The binder, a nanobody, covered a patch of helices and loops on a YlxR domain-containing protein from Arcanobacterium. Leucines, prolines and aromatic rings gave this surface a hydrophobic character, with polar and charged residues alongside.

Target sequence: MNMAGFRDRIMVRTCIGCRDKACRNELLRVVACNDGTVYPDPQASMQGRGAWIHPCSKCVAQAVKTSQFARAFKRPIANTGAVVAYVSDFVRSAQLCANNPMKAGREPMGTR

Starting nanobody: EVQLVESGGGLVQAGGSLRLSCVASGIITDSNMMAWYRQPPGNERDWVATIHGRLTAYADSVKGRFTVSRDNAKNTLYLQMNSLEPEDTATYYCWDKNRDIWGQGTLVTVSS

Computed backbone of the complex, before any changes:
Amino acid sequence: MNMAGFRDRIMVRTCIGCRDKACRNELLRVVACNDGTVYPDPQASMQGRGAWIHPCSKCVAQAVKTSQFARAFKRPIANTGAVVAYVSDFVRSAQLCANNPMKAGREPMGTR
Amino acid sequence: EVQLVESGGGLVQAGGSLRLSCVASGIITDSNMMAWYRQPPGNERDWVATIHGRLTAYADSVKGRFTVSRDNAKNTLYLQMNSLEPEDTATYYCWDKNRDIWGQGTLVTVSS
């Protein structure tokens, strides 16, 4: 244990999608309710056991595919839809919210 | 009605730094999802960074160089831009997703 690790233990978490460590402000906290529904907690203020995940489609998809929410919460998980929707919306801020008009030159998704 | 006003843009040499400010005329809190976008000359508006509560995220092209932050006491969103490159030349816009409002933009020109 090094001296830098002391501060890192306070501010660092492991993403349940990719298993990489990151500062807490780079990761979305998620919390599971008793009914097996997982909710996003971007303010990190909800009560209960939390898990942490990069707010990106790749890490969320990986966590769903490999059942990492259930592992993290040590219980069956019935619904991750709220987290998927939150991350999709968070990432979609890279799309213009002004609903750019469609035209022949409108790029296929993911370009420009 | 709330307005956003960006400032801090200007001409800077490659490798330099700038800090942009976005002042809201109304209250912003950690529940506001806010973002920076940029529009390079002759191009579409691209996502730069988002902040919601404690959570931040960045476009790959600016990770490690740009930092988004918020001072709720001043109703101000910041973008610290370091190691600027000519490709960062753009008009930078502040967006409040909750209110769906944009600022007028501030021009950043990075000379080689």

Residues are numbered sequentially along each chain, not by an antibody scheme. All structures and binding outcomes were computed rather than measured. Each trial made one substitution in the template, meaning the best design so far, and was compared with it.

### Trial 1: L55F

The binder's Leu55, in CDR2, sat among the target's Glu26, Leu27, Leu28, Pro55, Tyr86 and Phe90. Predicted affinity for the L55F variant fell sharply, and the template was kept. The variant could not be placed reliably on the target, so it is only an inference that the rigid ring fitted poorly where leucine had been.

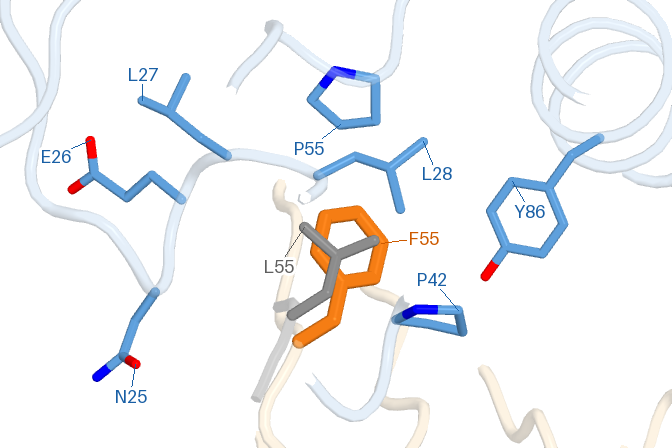
L55F, with the old side chain in gray, the new one in orange, and target residues including Leu27, Leu28 and Tyr86 in blue. Only one of the repeated predictions is pictured each time, with dashes for its possible hydrogen bonds; the discussion ignores those that don't recur across predictions.

### Trial 2: L55I

The same leucine became its isomer, isoleucine. With L55I, binding was expected to decrease relative to the template. Ile55 kept the target's Leu27, Leu28 and Phe90 and reached Pro42, but lost Glu26, Pro55 and Tyr86. Branching closer to the backbone probably made it a poorer match for the site, despite its equal size.

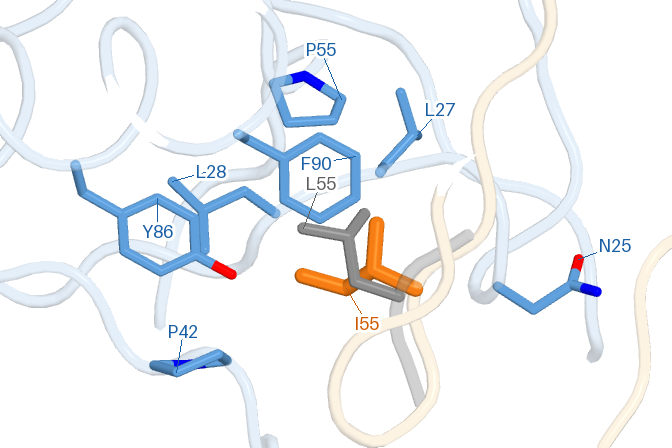
L55I among target residues including Leu27, Leu28, Pro42 and Phe90.

### Trial 3: T56I

The binder's Thr56, in CDR2, hydrogen-bonded to the backbone of the target's Asn25 through both its backbone and its side chain. In the prediction, T56I looked like a wash, and threonine stayed. Ile56 retained only the bond between backbones, suggesting that the hydroxyl added little.

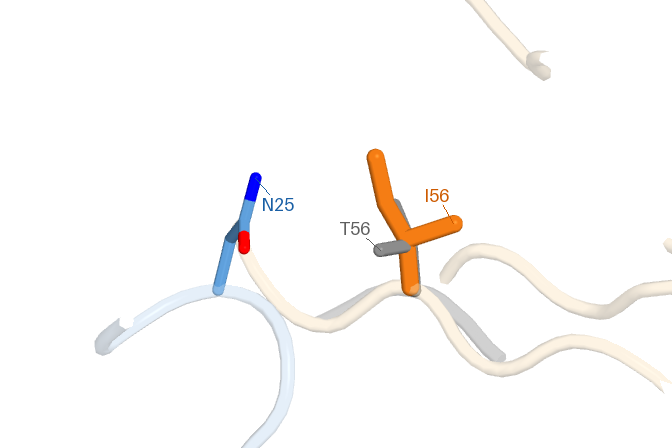
T56I beside the target's Asn25.

### Trial 4: D30N

The binder's Asp30, in CDR1, only grazed the target's Gln43. With D30N, modelled binding stayed put, as did the template. Asn30 made a backbone hydrogen bond with Gln43, but a polar contact at the rim may gain little over bonding to water.

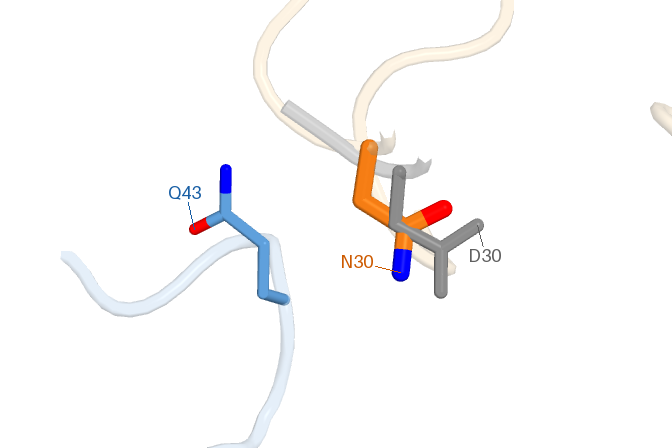
D30N beside the target's Gln43.

### Trial 5: A57L

The binder's Ala57, in CDR2, rested against the target's Phe90. Predicted affinity for the A57L variant stayed about the same, and it was not adopted. Leucine still met Phe90, while the binder shifted and brought its Asp30 against the target's Gln43. The extra bulk seemed to be accommodated without benefit.

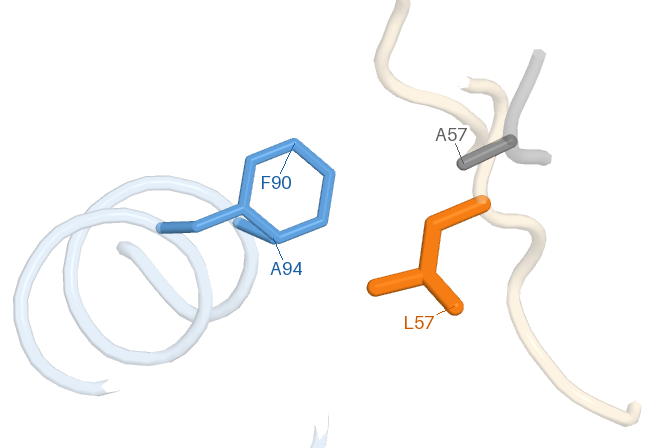
A57L with the target's Phe90 and Ala94.

### Trial 6: G53Y

The binder's Gly53, in CDR2, made only glancing contact with the target's Pro42 and Gln43. Once G53Y was introduced, binding was expected to increase, and this variant became the template.

Tyr53 lay against both loop residues. Aromatic rings often stack well on proline, and this one plausibly covered surface that glycine had left open. Elsewhere, the binder's Tyr37 gained a hydrogen bond to the backbone of the target's Arg92 and lost contact with the target's Leu96.

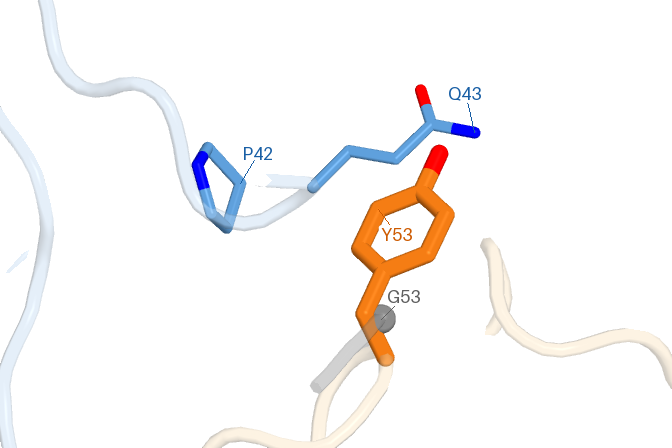
G53Y with the target's Pro42 and Gln43.

### Trial 7: W95K

In the new template, the binder's Trp95, in CDR3, leaned on the target's Arg92. W95K looked about even in the prediction and was not carried forward. Lys95 merely brushed the target's Cys97, the binder shifted, and its Arg54 no longer lay near the target's Arg24. Relief of that repulsion may have offset the lost packing, or the tryptophan may have contributed little.

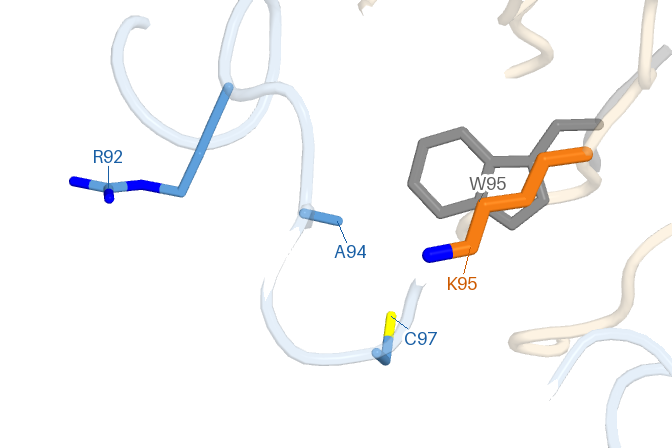
W95K with the target's Arg92, Ala94 and Cys97.

### Trial 8: L55F alongside Tyr53

L55F was now made in the Tyr53 template, where the binder's Leu55 had the same target neighbors as before. Modelled binding dropped steeply, so leucine remained. This time Phe55 could be placed, and it kept the leucine's partners except the target's Pro55. The binder's Arg54 also moved away from the target's Arg24, without rescuing the variant. Poor fit of the ring again seemed likely, although the contacts alone did not explain so large a loss.

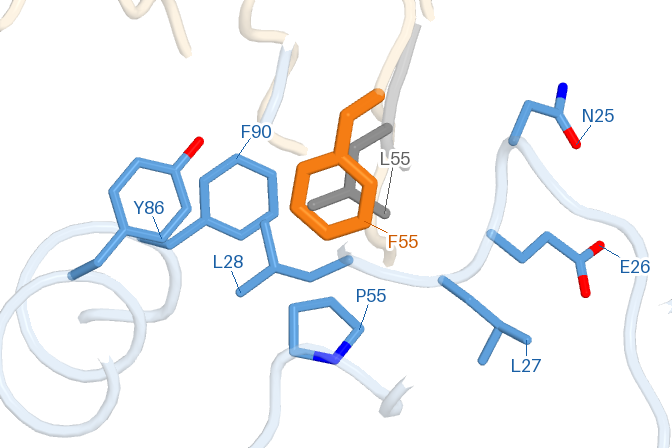
L55F among target residues including Leu27, Leu28, Pro55, Tyr86 and Phe90.

### Trial 9: H52L

The binder's His52, in CDR2, touched the target's Pro42, Tyr86 and Phe90 and hydrogen-bonded to Tyr86. Predicted affinity for the H52L variant fell far below the template's. No dependable binding arrangement emerged. Leucine offers neither a flat ring nor a side-chain hydrogen bond, and either loss could have mattered.

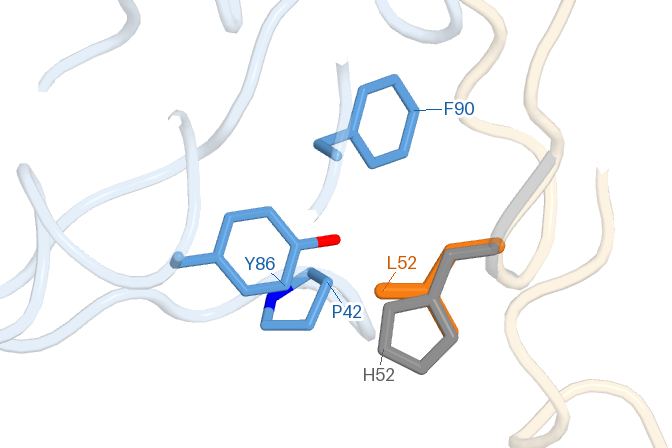
H52L, laid onto the template's pose, with the target's Pro42, Tyr86 and Phe90.

### Trial 10: L55A

This substitution trimmed the binder's Leu55, nestled among the target's Leu27, Leu28, Tyr86 and their neighbors, to a methyl group. Binding was expected to decrease greatly relative to the template. The variant's position on the target was uncertain, but alanine was presumably too short to fill the site. With larger, smaller and differently branched replacements all scoring worse, the site appeared to select for leucine's shape.

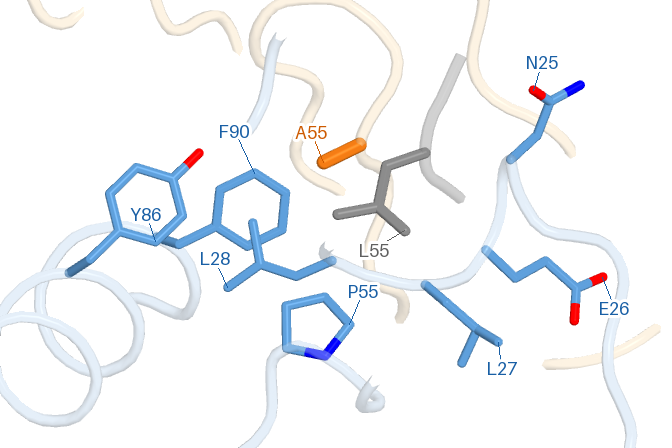
L55A among target residues including Leu27, Leu28, Tyr86 and Phe90.

### Trial 11: Y53M

Methionine replaced the binder's Tyr53, which covered the target's Pro42 and Gln43. In the prediction, Y53M looked like a step backward, and tyrosine stayed. Met53 touched the same residues, but the binder shifted. A flexible chain probably supported that loop less well than a broad ring.

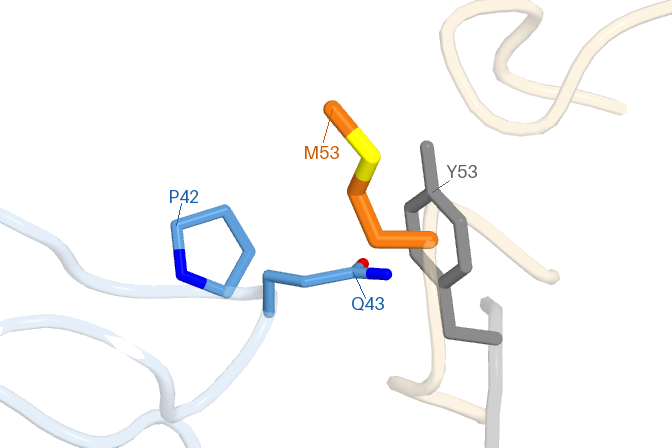
Y53M with the target's Pro42 and Gln43.

### Trial 12: H52G

H52G removed the binder side chain that met the target's Pro42, Tyr86 and Phe90. Computed binding went down sharply, and histidine was retained. The variant had no trustworthy placement. As with leucine, losing the ring and its hydrogen bond was the likely cause, and glycine may also have loosened CDR2.

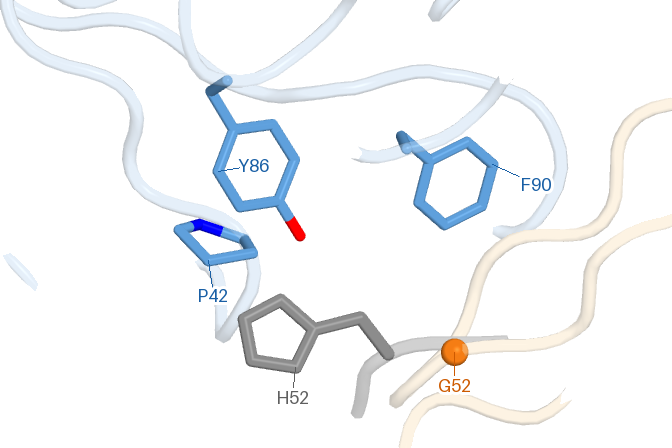
H52G with the target's Pro42, Tyr86 and Phe90.

### Trial 13: T50S

The binder's Thr50, in CDR2, lay against the target's Phe90 and hydrogen-bonded to its backbone. Predicted affinity for the T50S variant went up, and the template now carried both Ser50 and Tyr53.

Serine kept both interactions, while the binder's Tyr37 lost its bond to the backbone of the target's Arg92. These contacts did not explain the gain. Removing a methyl group may simply have let the hydroxyl settle more comfortably.

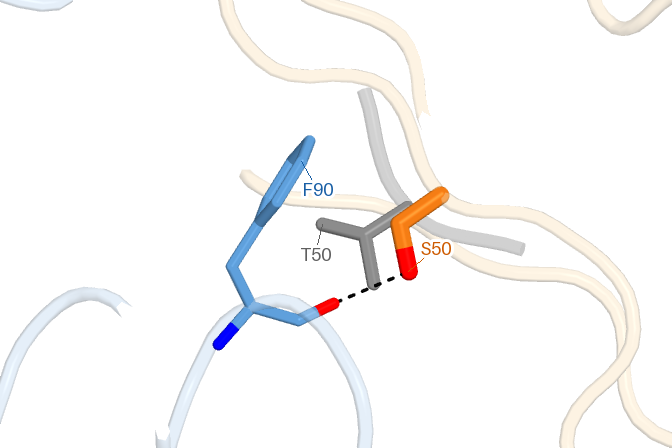
T50S beside the target's Phe90.

### Trial 14: S50D

Aspartate replaced the binder's new Ser50, which touched the target's Phe90 and bonded to its backbone. With S50D, binding was expected to weaken greatly, so serine stayed. The complex could not be modelled with confidence. A charged aspartate cannot donate a side-chain hydrogen bond as serine and threonine can, and burying it beside an aromatic ring was probably costly.

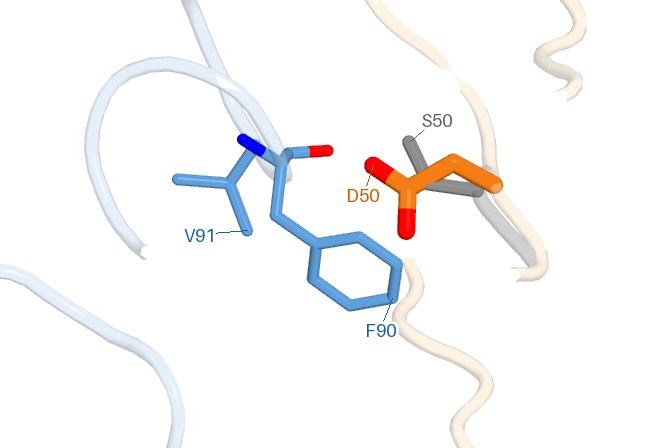
S50D, laid onto the template's pose, with the target's Phe90 and Val91.

### Trial 15: M33F

The binder's Met33, in CDR1, stretched across Tyr86, Asp89 and Phe90 on a target helix. In the prediction, M33F looked like a large step backward and was set aside. Phe33 kept Asp89 and Phe90 but lost Tyr86, and the binder shifted. Methionine could probably follow the helix surface in a way that the stiff ring could not.

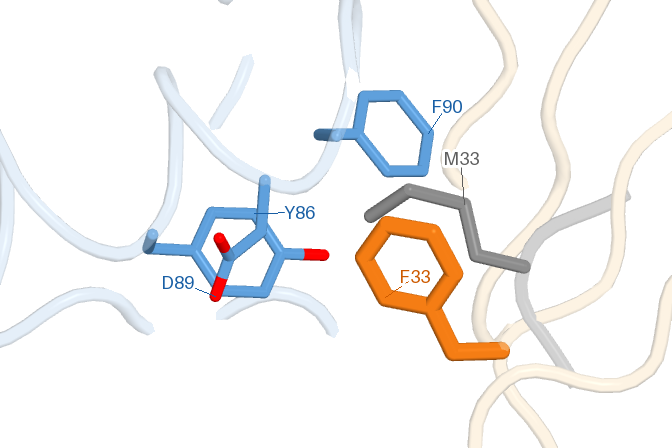
M33F with the target's Tyr86, Asp89 and Phe90.

### Trial 16: D100I

The binder's Asp100, in CDR3, lay just within reach of the target's Arg106. With D100I, modelled binding held about level, and the template was unchanged. The binder shifted and Ile100 found no consistent partner, suggesting that the opposite charges had contributed little.

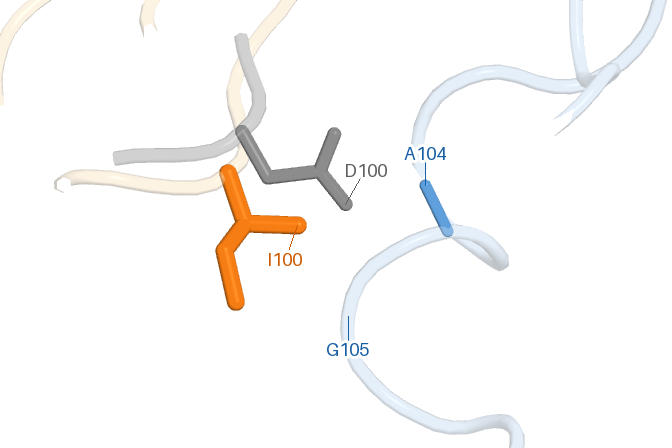
D100I with the target's Ala104 and Gly105.

### The resulting design

The best design carried G53Y and T50S. It was predicted to bind far better than the starting nanobody, with moderate confidence in the modelled interface.

Final nanobody: EVQLVESGGGLVQAGGSLRLSCVASGIITDSNMMAWYRQPPGNERDWVASIHYRLTAYADSVKGRFTVSRDNAKNTLYLQMNSLEPEDTATYYCWDKNRDIWGQGTLVTVSS

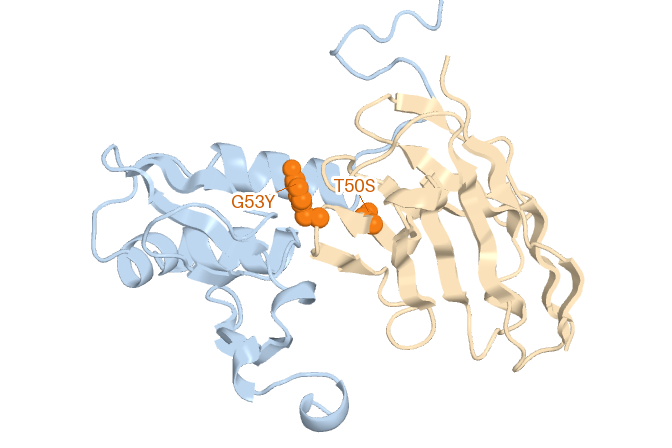
The whole final complex, with the target in pale blue, the binder in pale orange, and the side chains changed by T50S and G53Y as orange spheres.

### What this target wanted from a binder

The predictions favored a CDR2 closely fitted to the target surface around Leu27, Leu28, Pro42, Tyr86 and Phe90. On the binder, that meant leucine at 55 to fill the hydrophobic site and histidine at 52 to combine packing with a hydrogen bond to the target's Tyr86. It also meant tyrosine at 53 over the target's Pro42 and Gln43, and a small, neutral hydroxyl side chain at 50, with serine ahead of threonine. In CDR1, flexible methionine at 33 was preferred against the helix.

The predictions argued against changing the size or branching of the binder's Leu55, replacing His52 with leucine or glycine, giving up the ring at 53, or placing aspartate at 50 or phenylalanine at 33. The single substitutions tried at binder positions 30, 56, 57, 95 and 100 made little difference. Side-chain shape and well-placed hydrogen bonds appeared to count for more than added hydrophobicity.